The target is a putative pre-16S rRNA nuclease from Synergistales. Its site combines a stretch of strands and loops, which presents a phenylalanine and several backbone groups, with neighboring helices that mix aliphatic and charged side chains.

Target sequence: MSRILALDIGSKRIGVAVSDPLGCFAQGIGFIPMNKSWFNKLDEYVASLNITMLLVGYPLRTNGSPGPEAEKIKGIAQELKERYPHLSLELWDERFTTAIAQQVLLEGNVSRKKRKNKVDQLAAALILQNYLDHTRGV

The starting design is a helical minibinder of 73 residues: MEEERLREYFSKMLKKAKKEVDFSEKDLKIIESIEELIKKGDFTLKHAKEFRIKHIRIFYIAQEVTRDLFLAQ

This is the structural model for those sequences.
């Protein structure tokens, strides 16, 4: 059983999602605080879930050009490649997941307190789901 | 076998989600239509993908409260 682990890397927190073993659905499973030990928390996810691939959200402007955080994300991706040389890694476009995430949270009556944590997880799940839909077919 | 595992997962996920979330009557009707397909043995991967796309809010709310079932796959 192998899974894809998706990361939505923010300045304060990293949203985490994984695929099911058949690669059909994505689900948010948590977040990692952005601190000195965040790679250690990522190690725990990678070790516990039989991960074979990392998918990293890539910030593009709506016109498709790299966004202001793009170079930072590329740097982090290089660190991840070095830390997990046995995993494949891809950058994936995250331009259009925000509207869907906002709609889900509003219609779900999620408490204001819980919405903060859930936004990160849902965003990671939507990035991964978009990847699965485009690469695994209909 | 793959569709049997899919039906088992969705059955368990939706049953637990109904216990954990106070879904509206409209949402419950949608959930119950899926449960009926599962019960009849008619639920396929195509139905599961259509449910996610057409009812994305219900799907992700249900997944959120059933993370343990997803990870147990």
């Amino acid at each position: 059983m192998s899974r894809i682990l998706a990361l939505d890397i923010g300045s304060k927190r990293i949203g985490v999602a994984v695929s099911d073993p058949l690669g059909c659905f994505a689900q948010g499973i948590g977040f990692i605080p952005m601190n000195k030990s965040w790679f250690n928390k990522l190690d725990e996810y990678v070790a516990s879930l039989n991960i074979t691939m990392l998918l990293v959200g890539y910030p593009l402007r709506t016109n498709g050009s790299p966004g202001p955080e793009a170079e930072k994300i590329k740097g982090i991706a290089q660190e991840l490649k070095e830390r997990y040389p046995h995993l494949s890694l891809e950058l994936w476009d995250e331009r259009f997941t925000t509207a869907i995430a906002q709609q889900v949270l509003l219609e779900g009556n999620v408490s204001r307190k819980k919405r903060k944590n859930k936004v990160d997880q849902l965003a990671a799940a939507l990035i991964l789901q978009n990847y699965l839909d485009h690469t695994r077919g209909v | 076998m793959e569709e049997e595992r899919l039906r088992e997962y969705f059955s368990k996920m939706l049953k637990k989600a109904k216990k954990e979330v106070d879904f509206s009557e409209k949402d419950l009707k949608i959930i119950e239509s899926i449960e009926e397909l599962i019960k009849k043995g008619d639920f396929t991967l195509k139905h599961a993908k259509e449910f996610r796309i057409k009812h994305i809010r219900i799907f992700y709310i249900a997944q959120e409260v059933t993370r343990d079932l997803f990870l147990a796959q």

All structures and outcomes here are computed, not measured by experiment. Each variant applies one or more changes to the running best, which at first is the starting binder.

We begin with Y9L in the binder's first helix, where Tyr9 only grazes target Gln27. Given this change, predicted binding drops. The variant cannot be placed reliably on the target. So faint a contact hardly explains this, and the tyrosine may instead support the binder's own fold.

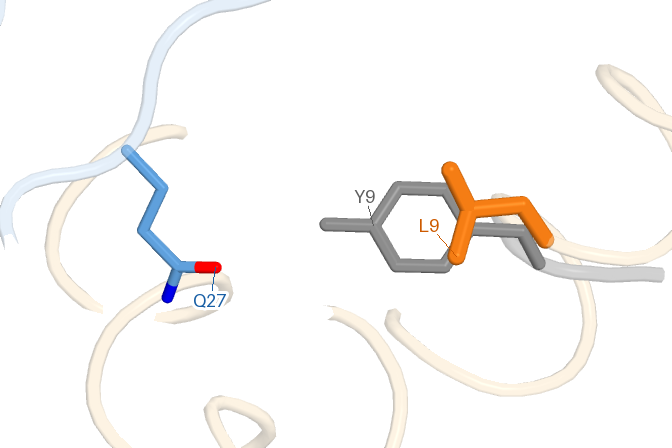
Y9L near target Gln27, with the old side chain gray, the new one orange and the target's residues blue. Here and below, any dashes link polar atoms that lie close in one sampled model; the discussion ignores those that don't recur across predictions.

The next variant combines Y9L with I56L and R57Y in helix 4. Binder Ile56 brushes target Ile100, Val104 and Leu126, while binder Arg57 lies against target Val104 and forms a salt bridge with Glu107. Against the running best, the trio is predicted to be weaker. Again no dependable pose emerges, and Y9L alone could account for that.

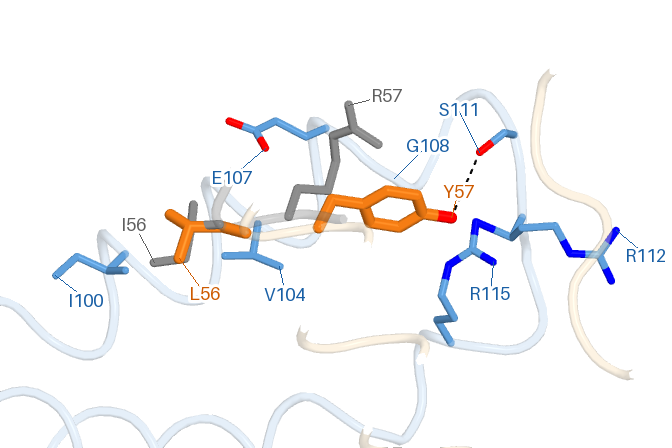
R57Y and I56L beside target Ile100, Val104, Glu107 and Gly108.

Q63N shortens a helix 4 residue that rests on target Gln27 and hydrogen-bonds to it through its own backbone. When evaluated, it neither helps nor hurts modelled binding, and Gln63 stays. Asparagine keeps both interactions, plausibly because a backbone bond depends little on side-chain length.

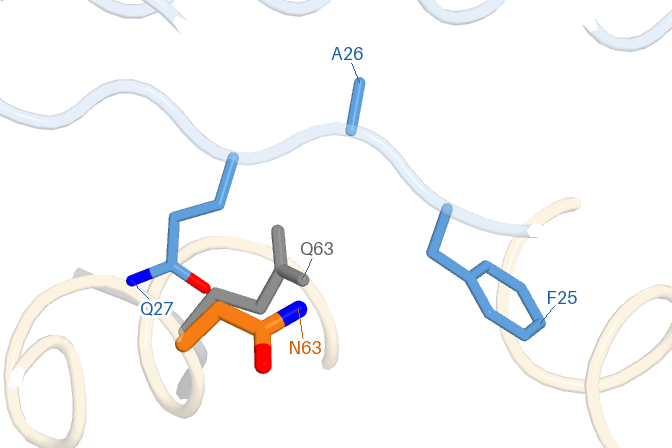
Q63N with target Phe25, Ala26 and Gln27.

Now consider L6V, R67S and F70L. Binder Leu6 skims target Phe25. In helix 4, Arg67 contacts target Ile29 and hydrogen-bonds to Gln121, and Phe70 covers target Val18, Ser19, Asp20, Phe25 and Gln27. Applied to the running best, the set is predicted to disfavor binding. The valine makes no lasting contact, and the serine and leucine only glancing ones. Lost packing is the likely cause, though no single change can be blamed.

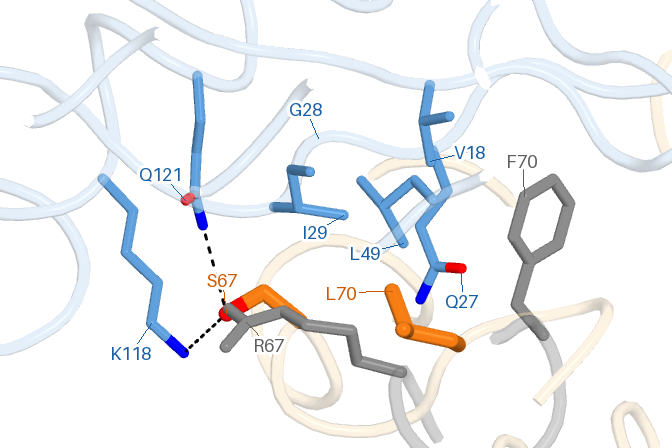
F70L and R67S among target Val18, Gln27, Ile29 and Gln121.

Another variant joins I56L and R57Y, both facing target Val104, with R67I, which replaces the arginine touching target Ile29 and Gln121. With these changes, predicted binding rises, and this becomes the running best. Binder Leu56 now settles on target Val104, Tyr57 on target Val104 and Gly108, and Ile67 on target Ile29. Nonpolar packing apparently outweighs the lost salt bridge and hydrogen bond, although the credit belongs to the group.

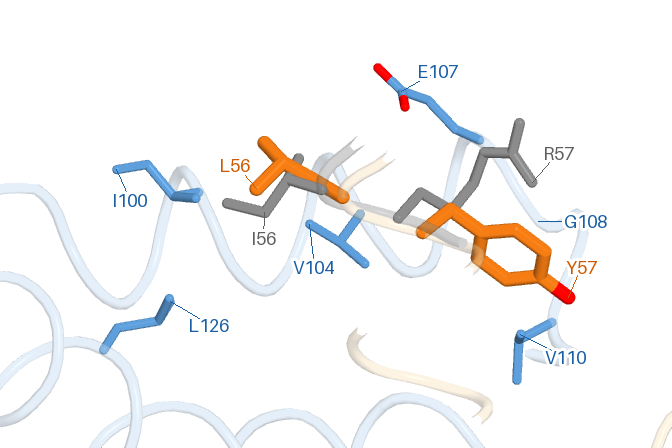
R57Y and I56L around target Val104, Glu107, Gly108 and Leu126.

A48G removes the methyl group with which helix 3 residue Ala48 touches target Phe25. Compared with the running best, computed binding is far weaker. Glycine makes no stable contact and the binder shifts, with Phe59 leaving target Phe25 and Tyr60 leaving target Leu126. The methyl probably helps seat the binder, and glycine may also loosen the helix.

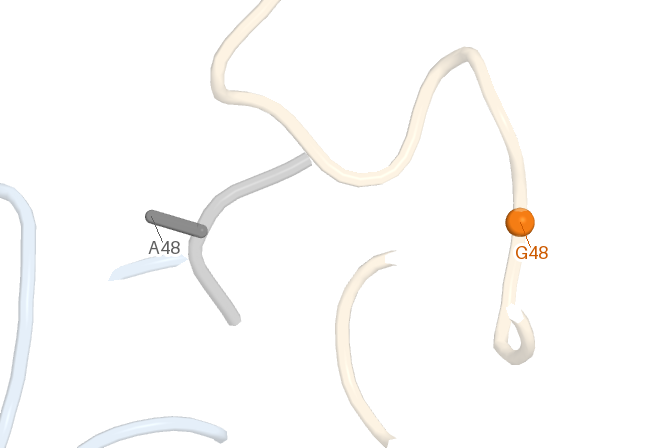
A48G in the binder, with no target residue near enough to draw.

Take M1S, L45F, R52Q and L69I together. Binder Met1 and Leu69 have no regular target partner. In helix 3, Leu45 touches target Cys24, while Arg52 lies on target Phe25 and Gln129 and pairs with Asp133. On evaluation, the set helps predicted binding and is carried forward. Binder Phe45 spans target Cys24, Phe25 and Arg136, and Gln52 keeps its packing while trading the salt bridge for a hydrogen bond to target Gln129. Binder Glu2 also gains a salt bridge to target Arg136. The helix 3 changes are the likeliest contributors, since the other two still lack steady contacts, but none is isolated.

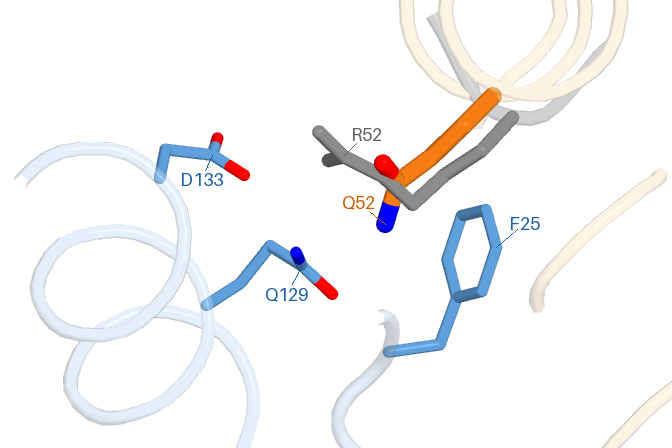
R52Q with target Phe25, Gln129 and Asp133.

L6I alters a helix 1 leucine that by now leans on target Phe25. Applied to the running best, it favors modelled binding and is kept. Isoleucine merely brushes target Cys24, so the contacts do not explain the gain.

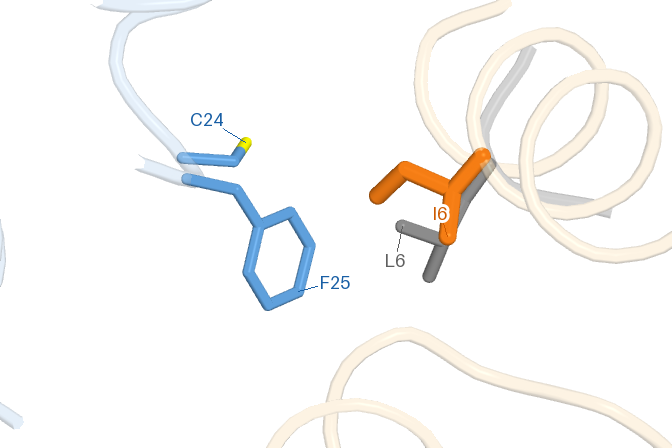
L6I near target Cys24 and Phe25.

Y60R replaces a helix 4 tyrosine lying across target Leu122 and Leu126. With arginine there, expected binding drops. The new side chain keeps target Leu122 and hydrogen-bonds to the backbone of Ala26 but loses Leu126, and binder Tyr57 comes off target Val104. A pair of leucines probably suits an aromatic ring better than a flexible, charged chain.

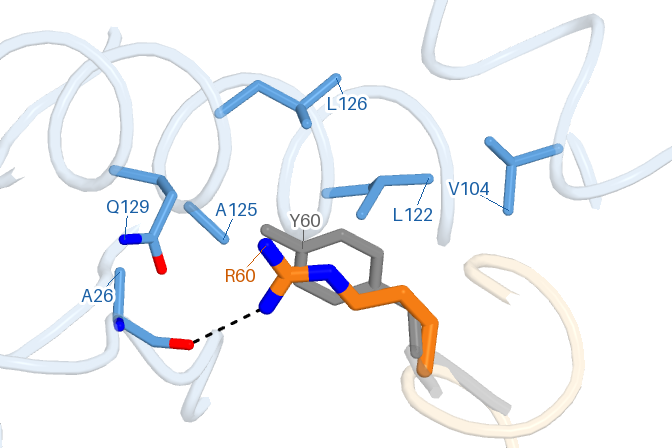
Y60R among target Ala26, Val104, Leu122 and Leu126.

Next come F45Y, Y60Q and Q73K. Binder Phe45 covers target Cys24, Phe25, Arg136 and Val138, and Tyr60 the two target leucines. The binder's terminal Gln73 touches target Pro21 and makes a backbone hydrogen bond to Arg3. Beside the running best, this variant is predicted to be weaker. Binder Tyr45 adds a hydrogen bond to target Arg136, but Gln60 misses target Leu126 and Lys73 holds nothing steadily. Those losses may outweigh the added bond.

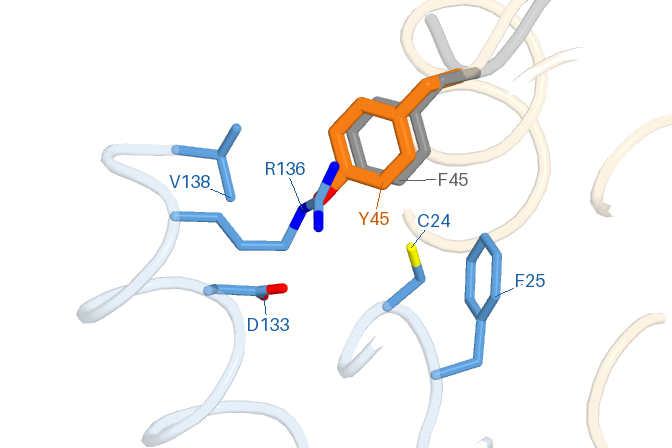
F45Y with target Cys24, Phe25, Arg136 and Val138.

F45L, A48L and F70Y alter three binder residues that all meet target Phe25. When evaluated, they hurt predicted binding badly. Binder Leu45 only grazes target Arg136, whereas Leu48 still contacts target Phe25 and Tyr70 adds hydrogen bonds to the target backbone at Val18, Asp20 and Phe25. Lost coverage at position 45, crowding at 48 and the cost of burying a hydroxyl at 70 are all possible causes.

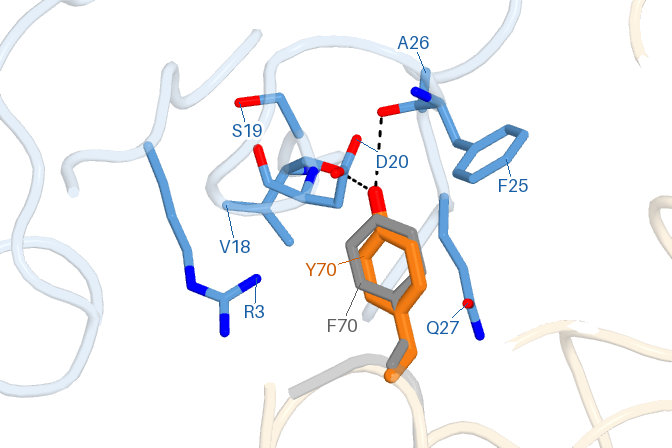
F70Y beside target Val18, Ser19, Asp20, Phe25 and Gln27.

The following variant carries F45L, A48M, Q52Y and Q73W. The first three positions surround target Phe25, with Gln52 also bonding to target Gln129, and the fourth meets target Arg3 and Pro21. Applied to the running best, they strongly disfavor computed binding. Binder Met48 scarcely touches target Phe25, Tyr52 gives up target Gln129 for the backbone of Ala26, and Trp73 lies along target Asp20, Pro21 and Leu22. Binder Phe59 also loses target Phe25, suggesting that added bulk disturbs the fit around that ring.

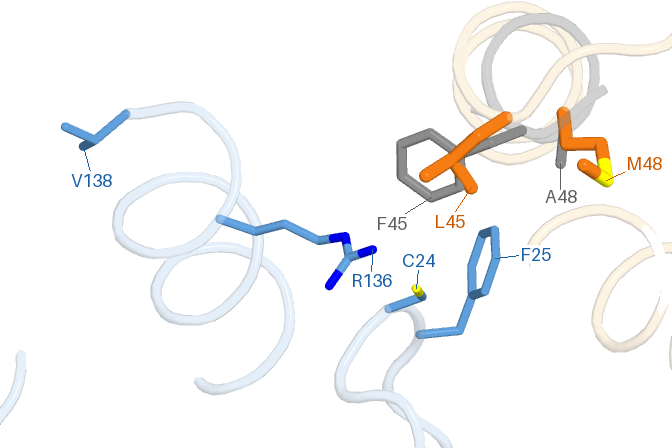
F45L and A48M with target Cys24, Phe25, Arg136 and Val138.

I34V trims a helix 2 residue with no persistent target contact. Given this change, predicted binding stays level, and Ile34 is retained. Valine does not engage the target either, which probably explains the indifference.

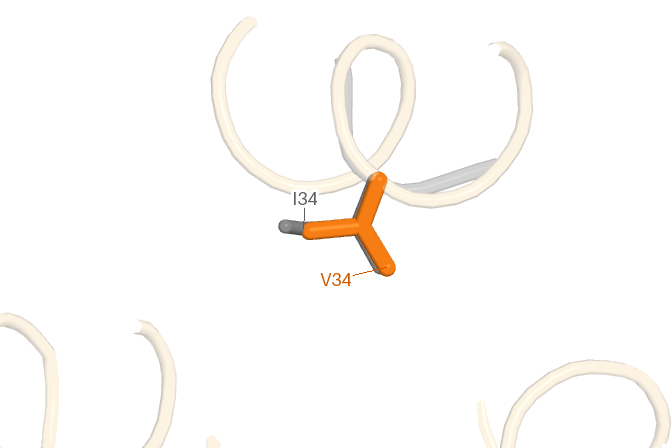
I34V in the binder, with no target residue within drawing range.

Now take E2R, A48V, F70R and L71I. Binder Glu2 touches target Leu22 and pairs with Arg136, Ala48 and Phe70 both contact target Phe25, and the backbone of Leu71 bonds to target Arg3. Against the running best, modelled binding is far weaker. There is no trustworthy pose to inspect, but new arginines near target Arg136 and Arg3 could be repelled, and valine may crowd position 48.

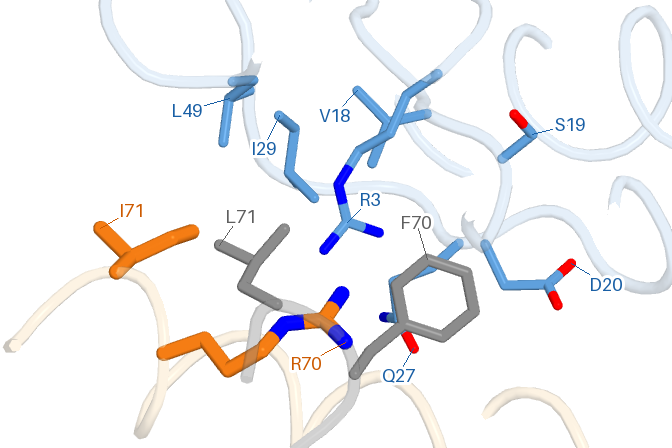
F70R and L71I near target Arg3, Val18, Asp20 and Ile29.

I61Q, F70M and L71N all lie in helix 4, where Ile61 skims target Gly108, Phe70 covers the patch around target Val18, and Leu71 bonds to target Arg3. On evaluation, they hurt expected binding greatly. Methionine just reaches target Gln27, and neither amide holds a contact. A flexible chain probably cannot replace the ring's broad face, though the other changes may share the blame.

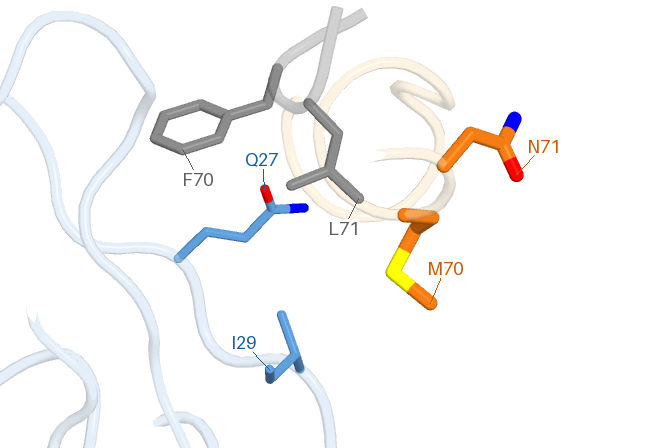
F70M and L71N with target Gln27 and Ile29.

E2D, Y57W and Q73A are spread along the binder. Its Glu2 pairs with target Arg136, Tyr57 rests on target Val104 and Glu107, and Gln73 meets target Arg3 and Pro21. Applied to the running best, they disfavor predicted binding. Tryptophan spreads over target Val104, Leu105, Gly108 and Val110, but the shorter aspartate loses the salt bridge and alanine makes only faint contact. Binder Tyr60 also leaves target Leu126, so the larger ring seems not to offset the losses.

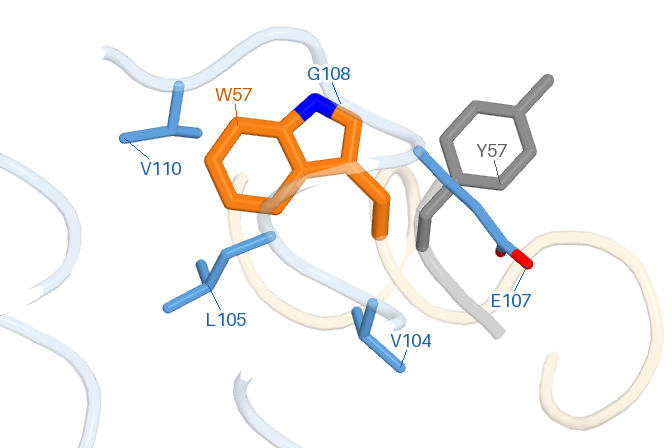
Y57W among target Val104, Leu105, Glu107, Gly108 and Val110.

Consider L56F, Y60R, I67N and L71Q. The old residues meet, in order, target Val104, the Leu122 and Leu126 pair, Ile29 and Arg3. With these changes, computed binding drops steeply. The complex cannot be modelled with confidence, plausibly because much of the nonpolar face of helix 4 turns polar.

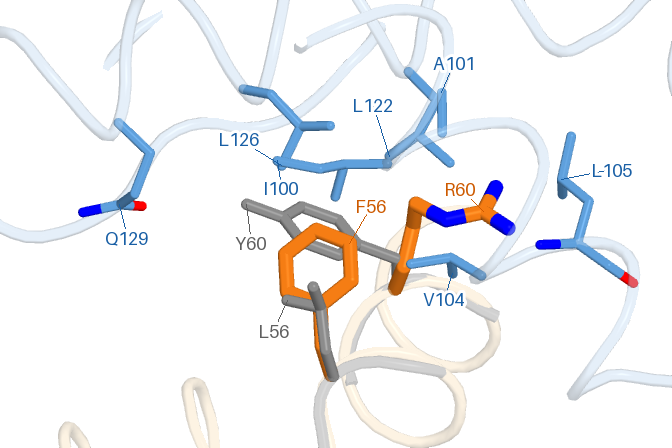
Y60R and L56F near target Ile100, Val104, Leu122 and Leu126.

A48I, L56S, F70K and Q73N replace residues resting, respectively, on target Phe25, Val104, the Val18 patch and Pro21. Relative to the running best, predicted binding is far weaker. No reliable placement is found. Crowding at position 48 and lost nonpolar surface at 56 and 70 are reasonable suspects, but they cannot be separated.

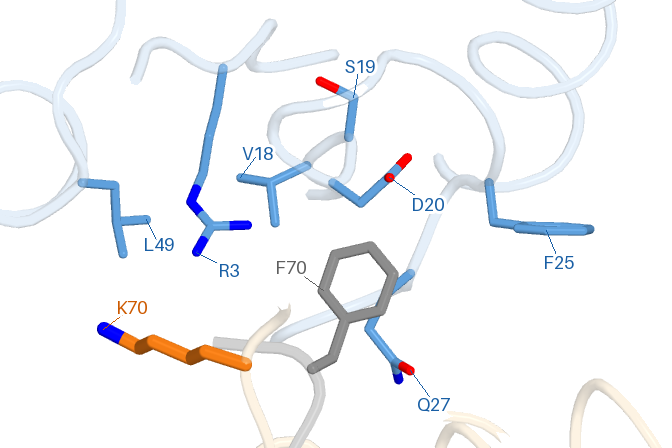
F70K beside target Val18, Ser19, Asp20, Phe25 and Gln27.

The best design overall is the one reached with L6I, and it is predicted to bind far better than the start. It carries M1S, L6I, L45F, R52Q, I56L, R57Y, R67I and L69I.

Final sequence: SEEERIREYFSKMLKKAKKEVDFSEKDLKIIESIEELIKKGDFTFKHAKEFQIKHLYIFYIAQEVTIDIFLAQ

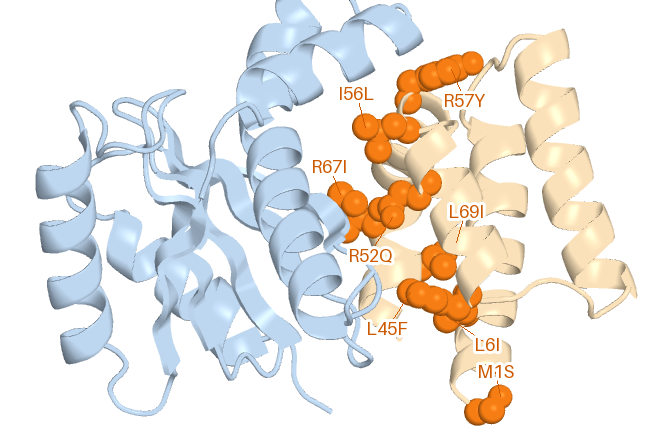
The final complex, with the target pale blue, the binder pale orange and the side chains that differ from the start as orange spheres.

What does this target want from a binder? The predictions favor a close enclosure of target Phe25, built from binder Phe10, Phe45, Ala48, Lys49, Gln52, Phe59 and Phe70. Alanine is preferred at position 48 and phenylalanine at 70. Every variant replacing either fares worse, although only A48G is tested alone. Along helix 4, the favored side chains are hydrophobic or aromatic: Leu56 and Tyr57 on target Val104, Tyr60 across target Leu122 and Leu126, and Ile67 on target Ile29.

Polar contacts complete the modelled interface, joining binder Glu2 to target Arg136, Gln52 to target Gln129, Gln63 to target Ala26 and Gln27, Glu64 to target Lys118, and the binder's C-terminal backbone to target Arg3. The predictions also favor binder Ile6 and Tyr9, for reasons the contacts do not reveal. They argue against glycine or bulk at position 48, against charged or amide side chains in place of the rings at 60 and 70, and against giving up broad nonpolar packing for an extra hydrogen bond.